Biochemist: Which surface of the target, inorganic pyrophosphatase, does this 75-residue minibinder cover?

Target: MAAYDAIIEIPKGSHNKYEVDHETGRVFLDRVLFTSFVYPTDYGFFENTLGLDGDPVDVLVLLEYPLFPGVGVSVRPVAVFNMTDDGGSDAKVIAVPAKDPRWAHIQDIDDIPESTRKEIEHFFEHYKDLEPGKWVKTEGWQNAAAAEQIVLDGIEKLKVEGH

Starting binder: SERFAETIKLAEEAIEILRQLPPDSSEEEVVSHVKEAVKKDPALAIHMAFLLEVNGGNVLEMIKNVEANLEIMRQ

Structure prediction before any mutation:
């Protein structure tokens, strides 16, 4: 399985929705979440990708310790969580550190603990509930091969459409 | 790598600040110490706020968190 470079924006456990400027690497606070929820994993994006929504492809990275906003990590896709929200179709690739043998036991969706998958589902289904006009509808999971294809499609889309 | 040099420097500063605290410091003692240390350094304040938020003011866990970040950034 190939490795891909991701930039962490929001560390696991944060109520703060940070964003990283994709060109400069500067970190900004977008907003504080309206709920008491915290991000269930480190959250960021794959470098050099363009997703369907016009931003880079999103990633949730399973880590023991959360990373600072703006830190880069080499990761390996293992699943994807699909949803639609007020901004359209959205896919969240789940990945693990590619260079850390402590994560080698996670290769595909079935290796991810059910409790972890359900926490991710619950977070994204509800984290906008208190925001006026915002909503999420969850659409289920796909395997590691589908996840890697989303990353590859994002790389190709950037090459073709990146302006 | 060079692209993370500023973040590495901030992480190294964070460790130095945290190592000034006894490992069994209370959350209140940790918060007070950190606020004083970062009051004139906005970039460092952001990193320390993140560490406090996710580790609940546990000095040993905050240090382990910084060490894990340094390990990744120095690869």
């Amino acid at each position: 399985m190939a490795a891909y470079d991701a930039i962490i924006e929001i560390p696991k456990g944060s109520h703060n929705k940070y964003e990283v400027d994709h060109e400069t690497g500067r970190v900004f606070l977008d907003r504080v979440l309206f709920t008491s929820f915290v991000y269930p994993t480190d959250y960021g994006f794959f470098e050099n990708t363009l997703g369907l929504d016009g931003d880079p492809v999103d990633v949730l990275v399973l880590l023991e310790y959360p990373l600072f906003p703006g830190v880069g990590v080499s990761v390996r896709p293992v699943a994807v969580f699909n949803m639609t929200d007020d901004g359209g179709s959205d896919a969240k690739v789940i990945a693990v550190p590619a260079k850390d043998p402590r994560w080698a036991h996670i290769q595909d969706i079935d290796d991810i603990p059910e409790s972890t998958r359900k926490e991710i589902e619950h977070f994204f289904e509800h984290y906008k509930d208190l925001e006026p006009g915002k909503w999420v509808k969850t659409e289920g999971w796909q395997n590691a091969a589908a996840a890697e294809q989303i990353v590859l499609d994002g790389i190709e889309k950037l090459k073709v459409e990146g302006h | 790598s060079e692209r993370f040099a500023e973040t590495i420097k901030l992480a190294e500063e964070a460790i130095e600040i945290l190592r000034q605290l006894p490992p069994d410091s209370s959350e209140e003692e940790v918060v007070s110490h950190v606020k004083e240390a970062v009051k004139k350094d906005p970039a460092l304040a952001i990193h320390m706020a993140f560490l406090l938020e996710v580790n609940g003011g546990n000095v040993l866990e905050m240090i382990k968190n910084v060490e894990a970040n340094l390990e990744i950034m120095r690869q």

Structural biologist: Mainly the target loop from Y65 to P69, the strand from V71 to V73, and a neighbouring loop from P11 to H15. Binder helices 3 and 4 lie across this patch, with helix 1 at its edge. All structures and binding effects here are computed, so experiments might show something different. Each step starts from the parent sequence, the best design so far.

Biochemist: What do L51Q, E53V and I72T do to complex formation?

Structural biologist: It is predicted to be strongly disfavoured. In the parent, L51 rests on target F68, I72 meets target L67 and V73, and E53 hydrogen-bonds to the backbone of target H15. The variant cannot be placed reliably. Polar replacements plausibly suit the hydrophobic patch poorly, but no substitution is isolated.

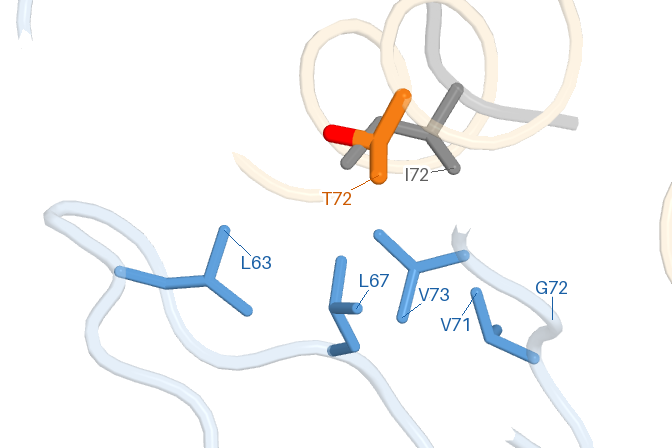
Binder I72T near target L67 and V73, with the old side chain gray, the new one orange and target residues blue. Throughout, dashed lines are the polar contacts of just the one model drawn; a bond that most other predictions lack is treated as absent in the text.

Biochemist: How do R3K, F4M and N65Q alter the interaction?

Structural biologist: The modelled interaction is diminished, with no dependable pose. Binder R3 normally pairs with target E47, F4 covers target V71 and G72, and N65 hydrogen-bonds to the backbone of target P66. Glutamine may be too long for that bond, though the other substitutions could also matter.

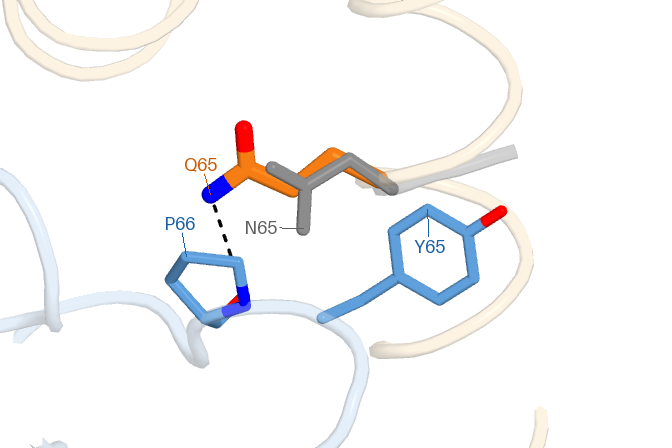
Binder N65Q beside target Y65 and P66.

Biochemist: What's E53S likely to do to binding?

Structural biologist: Likely nothing, by prediction, so the parent sequence stays. Serine gives up the contacts with target S14 and H15, and binder V54 leaves target G13. Those contacts seem dispensable in this background.

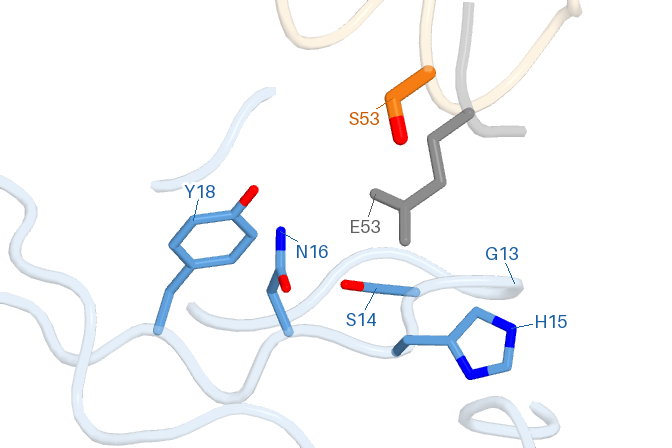
Binder E53S beside target S14, H15 and N16.

Biochemist: Are F4M and K64E expected to increase affinity?

Structural biologist: No, a decrease is expected. The pair removes the ring lying on target V71 and G72 and reverses a charge beside target Y65. Either could hurt, and the new arrangement is too uncertain to say which.

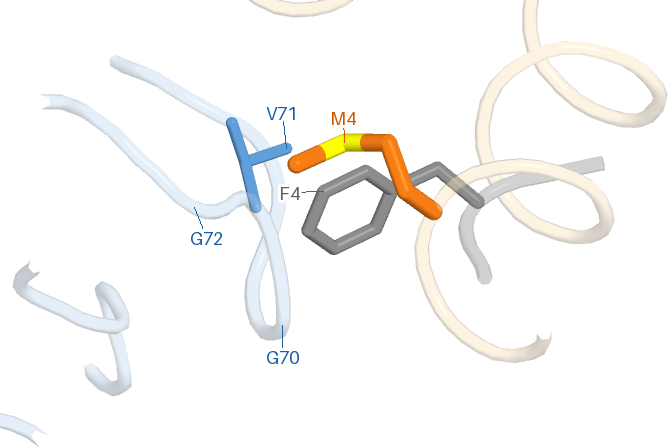
Binder F4M near target G70, V71 and G72.

Biochemist: Do F4L, F50W and L51I leave binding better or worse?

Structural biologist: Worse, in the prediction. Binder F50 sits among target P11, P66, L67 and F68, with binder L51 also against F68 and F4 on the strand. Tryptophan might crowd the site and branched isoleucine might fit differently, but no trustworthy pose confirms this.

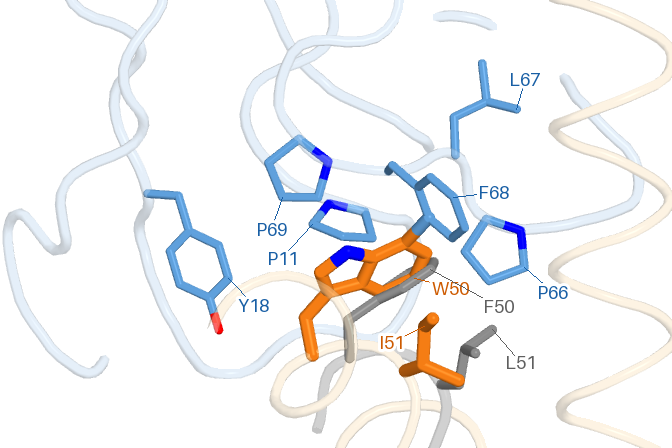
Binder F50W and L51I with target P11, Y18 and P66 to P69.

Biochemist: In which direction does R3A push binding?

Structural biologist: Nowhere; computed binding stays about level, and R3 is retained. Alanine loses the salt bridge to target E47, suggesting that it contributes little, as is common where water competes for the charges.

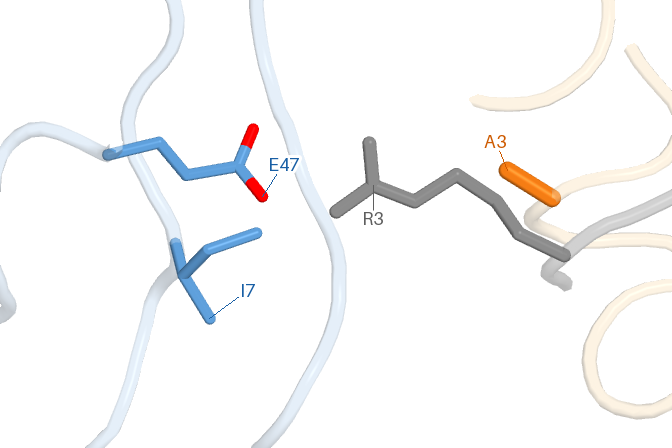
Binder R3A near target I7 and E47.

Biochemist: What is the outcome of R3H and I72Y for complex formation?

Structural biologist: It is predicted to be essentially unaffected, so neither is kept. Y72 still meets target L67, trades V73 for L63 and P97, and hydrogen-bonds to target D100. Meanwhile, the bridge to target E47 and binder V54's contact with target G13 disappear. New contacts need not bring a net gain.

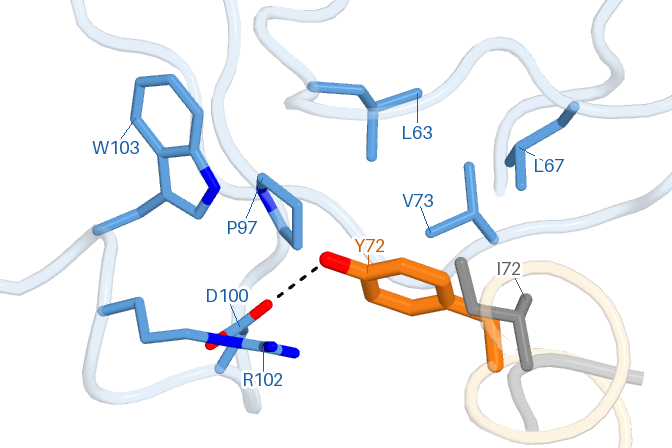
Binder I72Y among target L63, L67, V73, P97 and D100.

Biochemist: How do E61Y and N69F change the interaction?

Structural biologist: It is greatly diminished in the prediction, and the binder's placement becomes uncertain. Binder E61 hydrogen-bonds to target Y65, and N69 to the backbone of target P66 and F68. Phenylalanine's ring cannot replace the amide's bonds, a plausible cause, although E61Y may contribute.

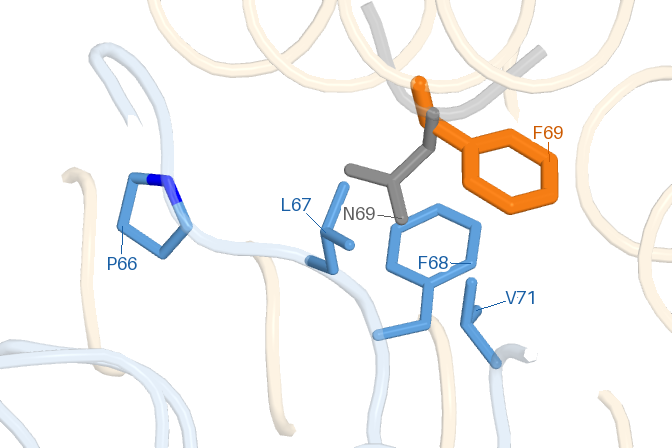
Binder N69F against target P66, L67 and F68.

Biochemist: What are H47R and A68S likely to do?

Structural biologist: Diminish binding, according to the model. Binder H47 touches target F68, and A68 touches target Y65. A long charged chain and a hydroxyl may suit these packing sites less well, though the new contacts are unresolved.

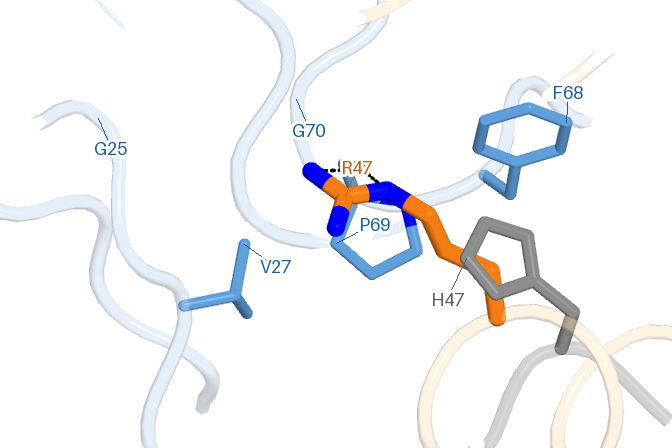
Binder H47R near target V27, F68 and P69.

Biochemist: Should A11L, E61D and E71F raise affinity?

Structural biologist: No, it is expected to fall. Binder A11 only grazes target F68, as E71 does target R102. Larger residues there may not fit, or aspartate at 61 may fall short of target Y65; there is no reliable structure to decide.

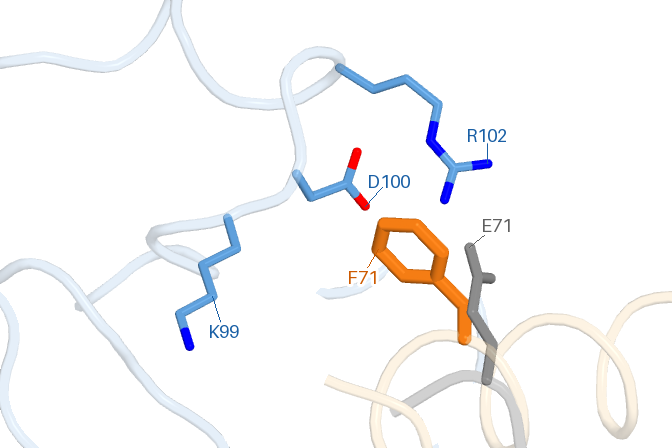
Binder E71F near target K99, D100 and R102.

Biochemist: Is binding better or worse with E53K and E71R?

Structural biologist: Predicted binding is worse, without a settled pose. Both turn acidic side chains basic, one by target S14 and H15, the other near target R102. Since serine is tolerated at 53, the added positive charge is a likelier culprit than the lost contact there.

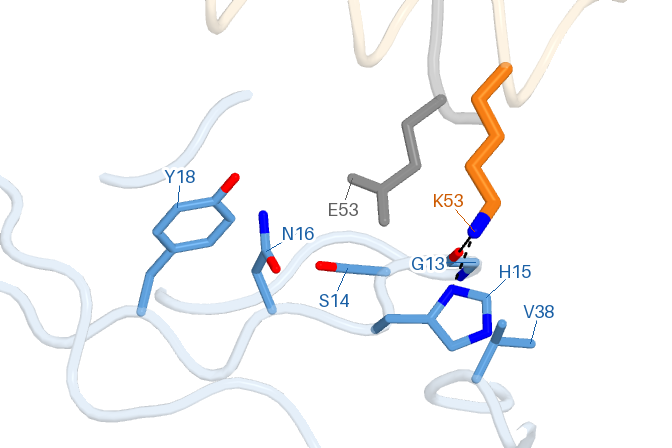
Binder E53K beside target S14, H15, N16 and Y18.

Biochemist: Which way does N65E move binding?

Structural biologist: Sharply downward, in the model. Binder N65 lies against target Y65 and bonds to the backbone of target P66. Proline's backbone can only accept a hydrogen bond, and glutamate cannot donate one. The variant's pose is unclear, but this lone substitution suggests that asparagine's donor matters.

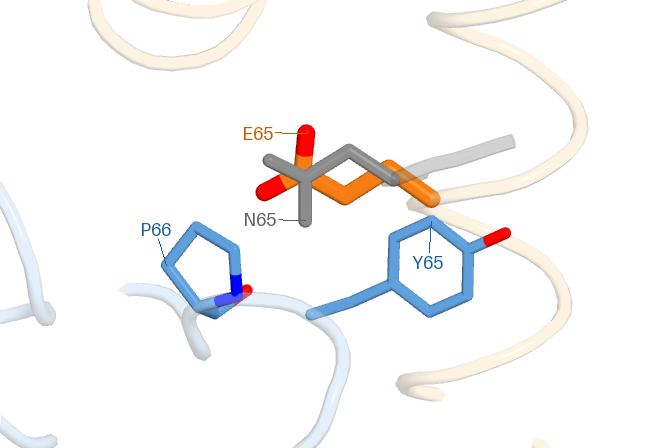
Binder N65E beside target Y65 and P66.

Biochemist: How do F4H and H47L affect complex formation?

Structural biologist: It is predicted to be favoured, and both enter the parent sequence. H4 gives up packing on target V71 but hydrogen-bonds to the backbone of target G72. L47 keeps the contact with target F68, which binder T7 now also reaches. The new bond, the more hydrophobic packing, or both could be responsible.

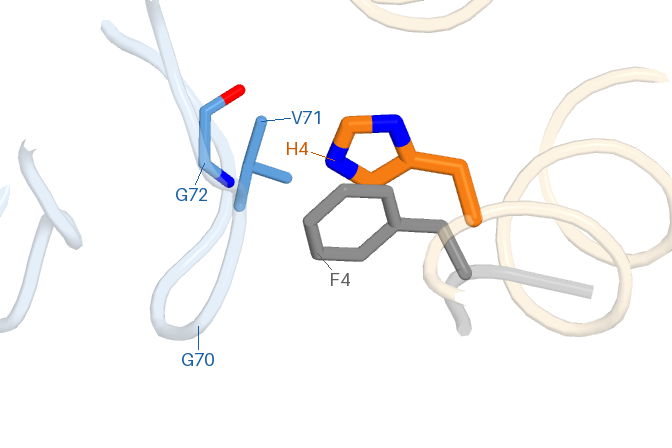
Binder F4H near target G70, V71 and G72.

Biochemist: How do E61H and E71P alter the interaction?

Structural biologist: The computed interaction is much diminished, with no credible placement. In this parent, E61 bonds to target Y65 and E71 forms a salt bridge with target R102. Proline removes that charge and probably distorts helix 4, though its effect cannot be separated from histidine's.

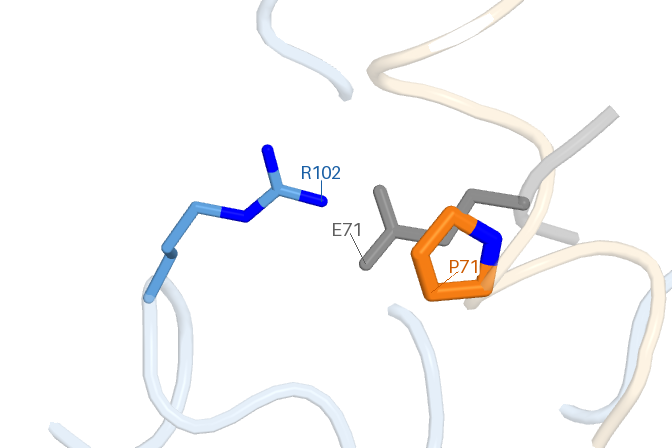
Binder E71P near target R102.

Biochemist: What are F50V, L60E and E71Y likely to do?

Structural biologist: Enhance binding, by prediction, and all three carry forward. V50 keeps target P11 and P69, releases P66 through F68, and picks up Y18. E60 has no persistent target contact, while Y71 loses the salt bridge and only brushes target K99 to R102. Binder T7, N65 and M73 also lose some packing, so the contacts do not readily explain the gain.

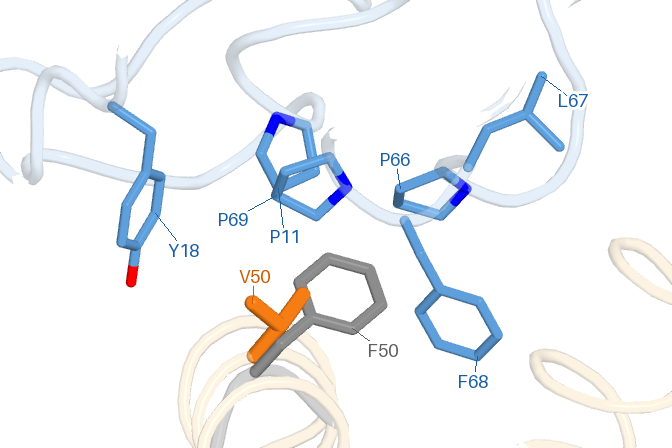
Binder F50V among target P11, Y18 and P66 to P69.

Biochemist: Are E53D and V59I expected to increase affinity?

Structural biologist: No, a decrease is expected. Binder E53 now hydrogen-bonds to target S14, N16 and the H15 backbone. Aspartate bonds to target S14, N16 and Y18 but loses the backbone bond and the packing on S14, while binder N65 regains target P66. Shorter reach may be the cost, although position 59, off the interface, could act indirectly.

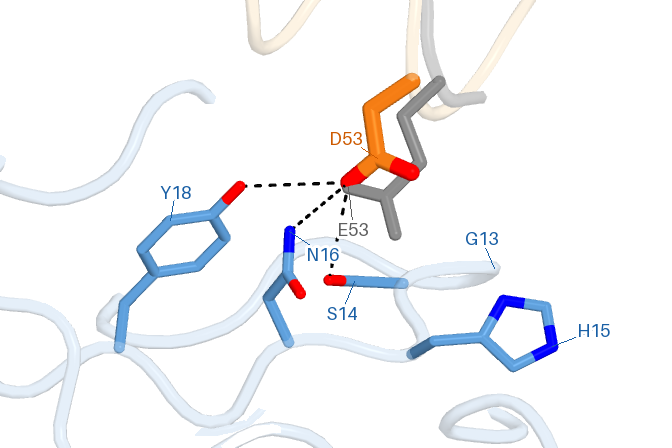
Binder E53D beside target S14, H15, N16 and Y18.

Biochemist: Do L47H, E53A and N65S leave binding better or worse?

Structural biologist: Far worse, as modelled, and the pose is uncertain. This step withdraws leucine from target F68, removes the carboxylate serving target S14 to N16, and shortens the side chain bonded to target P66. The losses may add up.

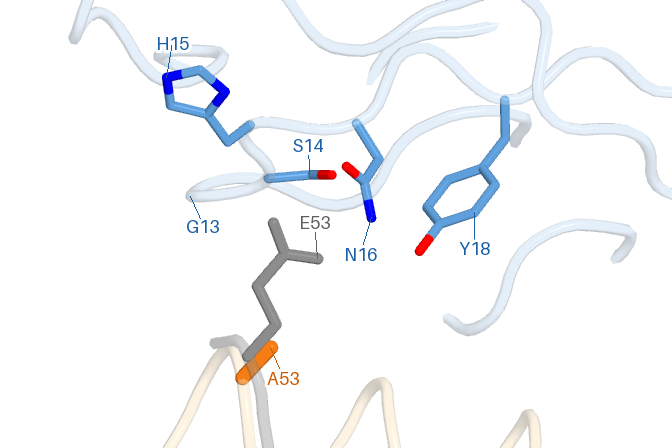
Binder E53A beside target S14, H15 and N16.

Biochemist: In which direction does M48F push binding?

Structural biologist: Upward, in the prediction, so it joins the parent sequence. Neither residue at 48 makes lasting contact with the target, yet binder I46 now settles against target V27 and P69. Phenylalanine may adjust the packing within the binder and so present helix 3 more favourably.

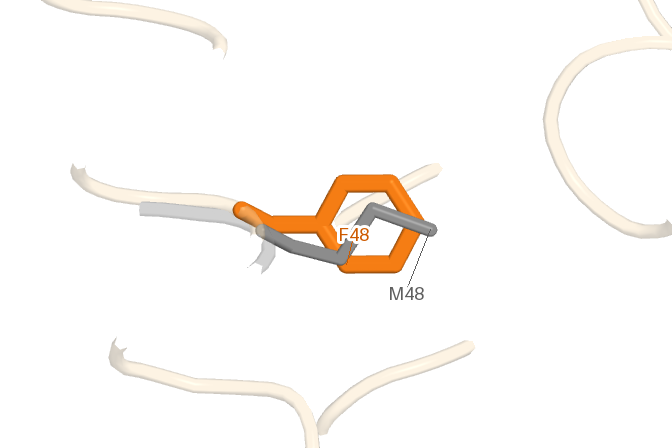
Binder M48F, with no target residue close enough to be drawn.

Biochemist: What do L47T, V50F and E53H do to complex formation?

Structural biologist: It is predicted to be strongly disfavoured. T47 still meets target F68, F50 regains target P66 through F68, and binder Y71 and M73 add contacts. However, H53 merely skims target G13, losing glutamate's hydrogen bonds, and binder I46 leaves target V27 and P69. Those losses apparently outweigh the additions.

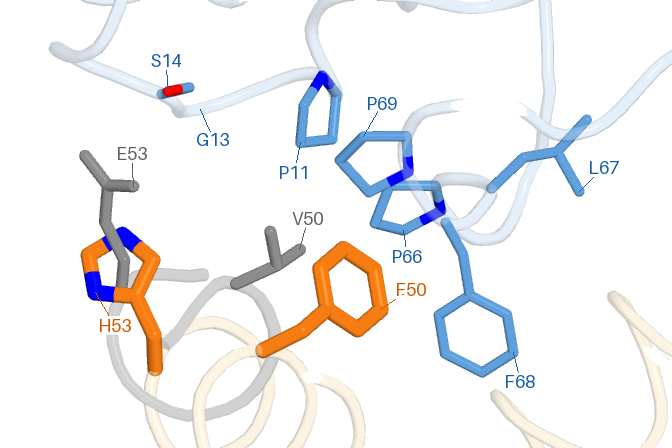
Binder V50F and E53H with target P11, G13, S14 and P66 to P69.

Biochemist: Which design comes out best overall?

Structural biologist: The one carrying F4H, H47L, M48F, F50V, L60E and E71Y. Its predicted binding is far better than the starting binder's, and its interface is modelled with confidence.

Final binder: SERHAETIKLAEEAIEILRQLPPDSSEEEVVSHVKEAVKKDPALAILFAVLLEVNGGNVEEMIKNVEANLYIMRQ

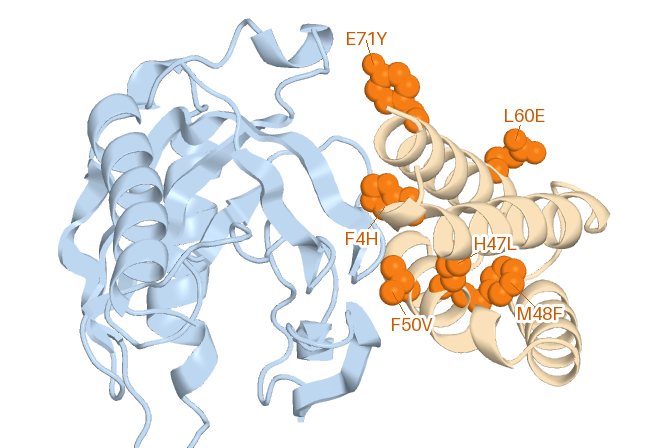
The final complex, with the target pale blue, the binder pale orange and side chains that differ from the start as orange spheres.

Biochemist: What does this target want from a binder?

Structural biologist: The predictions favour hydrophobic packing around the target's Y65 to P69 loop, together with hydrogen bonds to its backbone. Binder N65 and N69 supply those bonds, with the clearest evidence for N65. Binder L47 and L51 cover target F68, I72 covers target L67 and V73, and V50 fits by target P11, Y18 and P69. Phenylalanine at binder 48 appears to help indirectly, through I46.

At the edges, the favoured design has H4 bonding to target G72, E61 to target Y65, and E53 to target S14 through N16, although serine serves about equally at 53 in the starting binder. The salt bridge from binder R3 looks optional.

The predictions argue against glutamate at binder 65. Less certainly, because these substitutions come in groups, they also disfavour an aromatic ring at 69, proline in helix 4, positive charge at 53 and 71, and polar replacements for L47 and L51.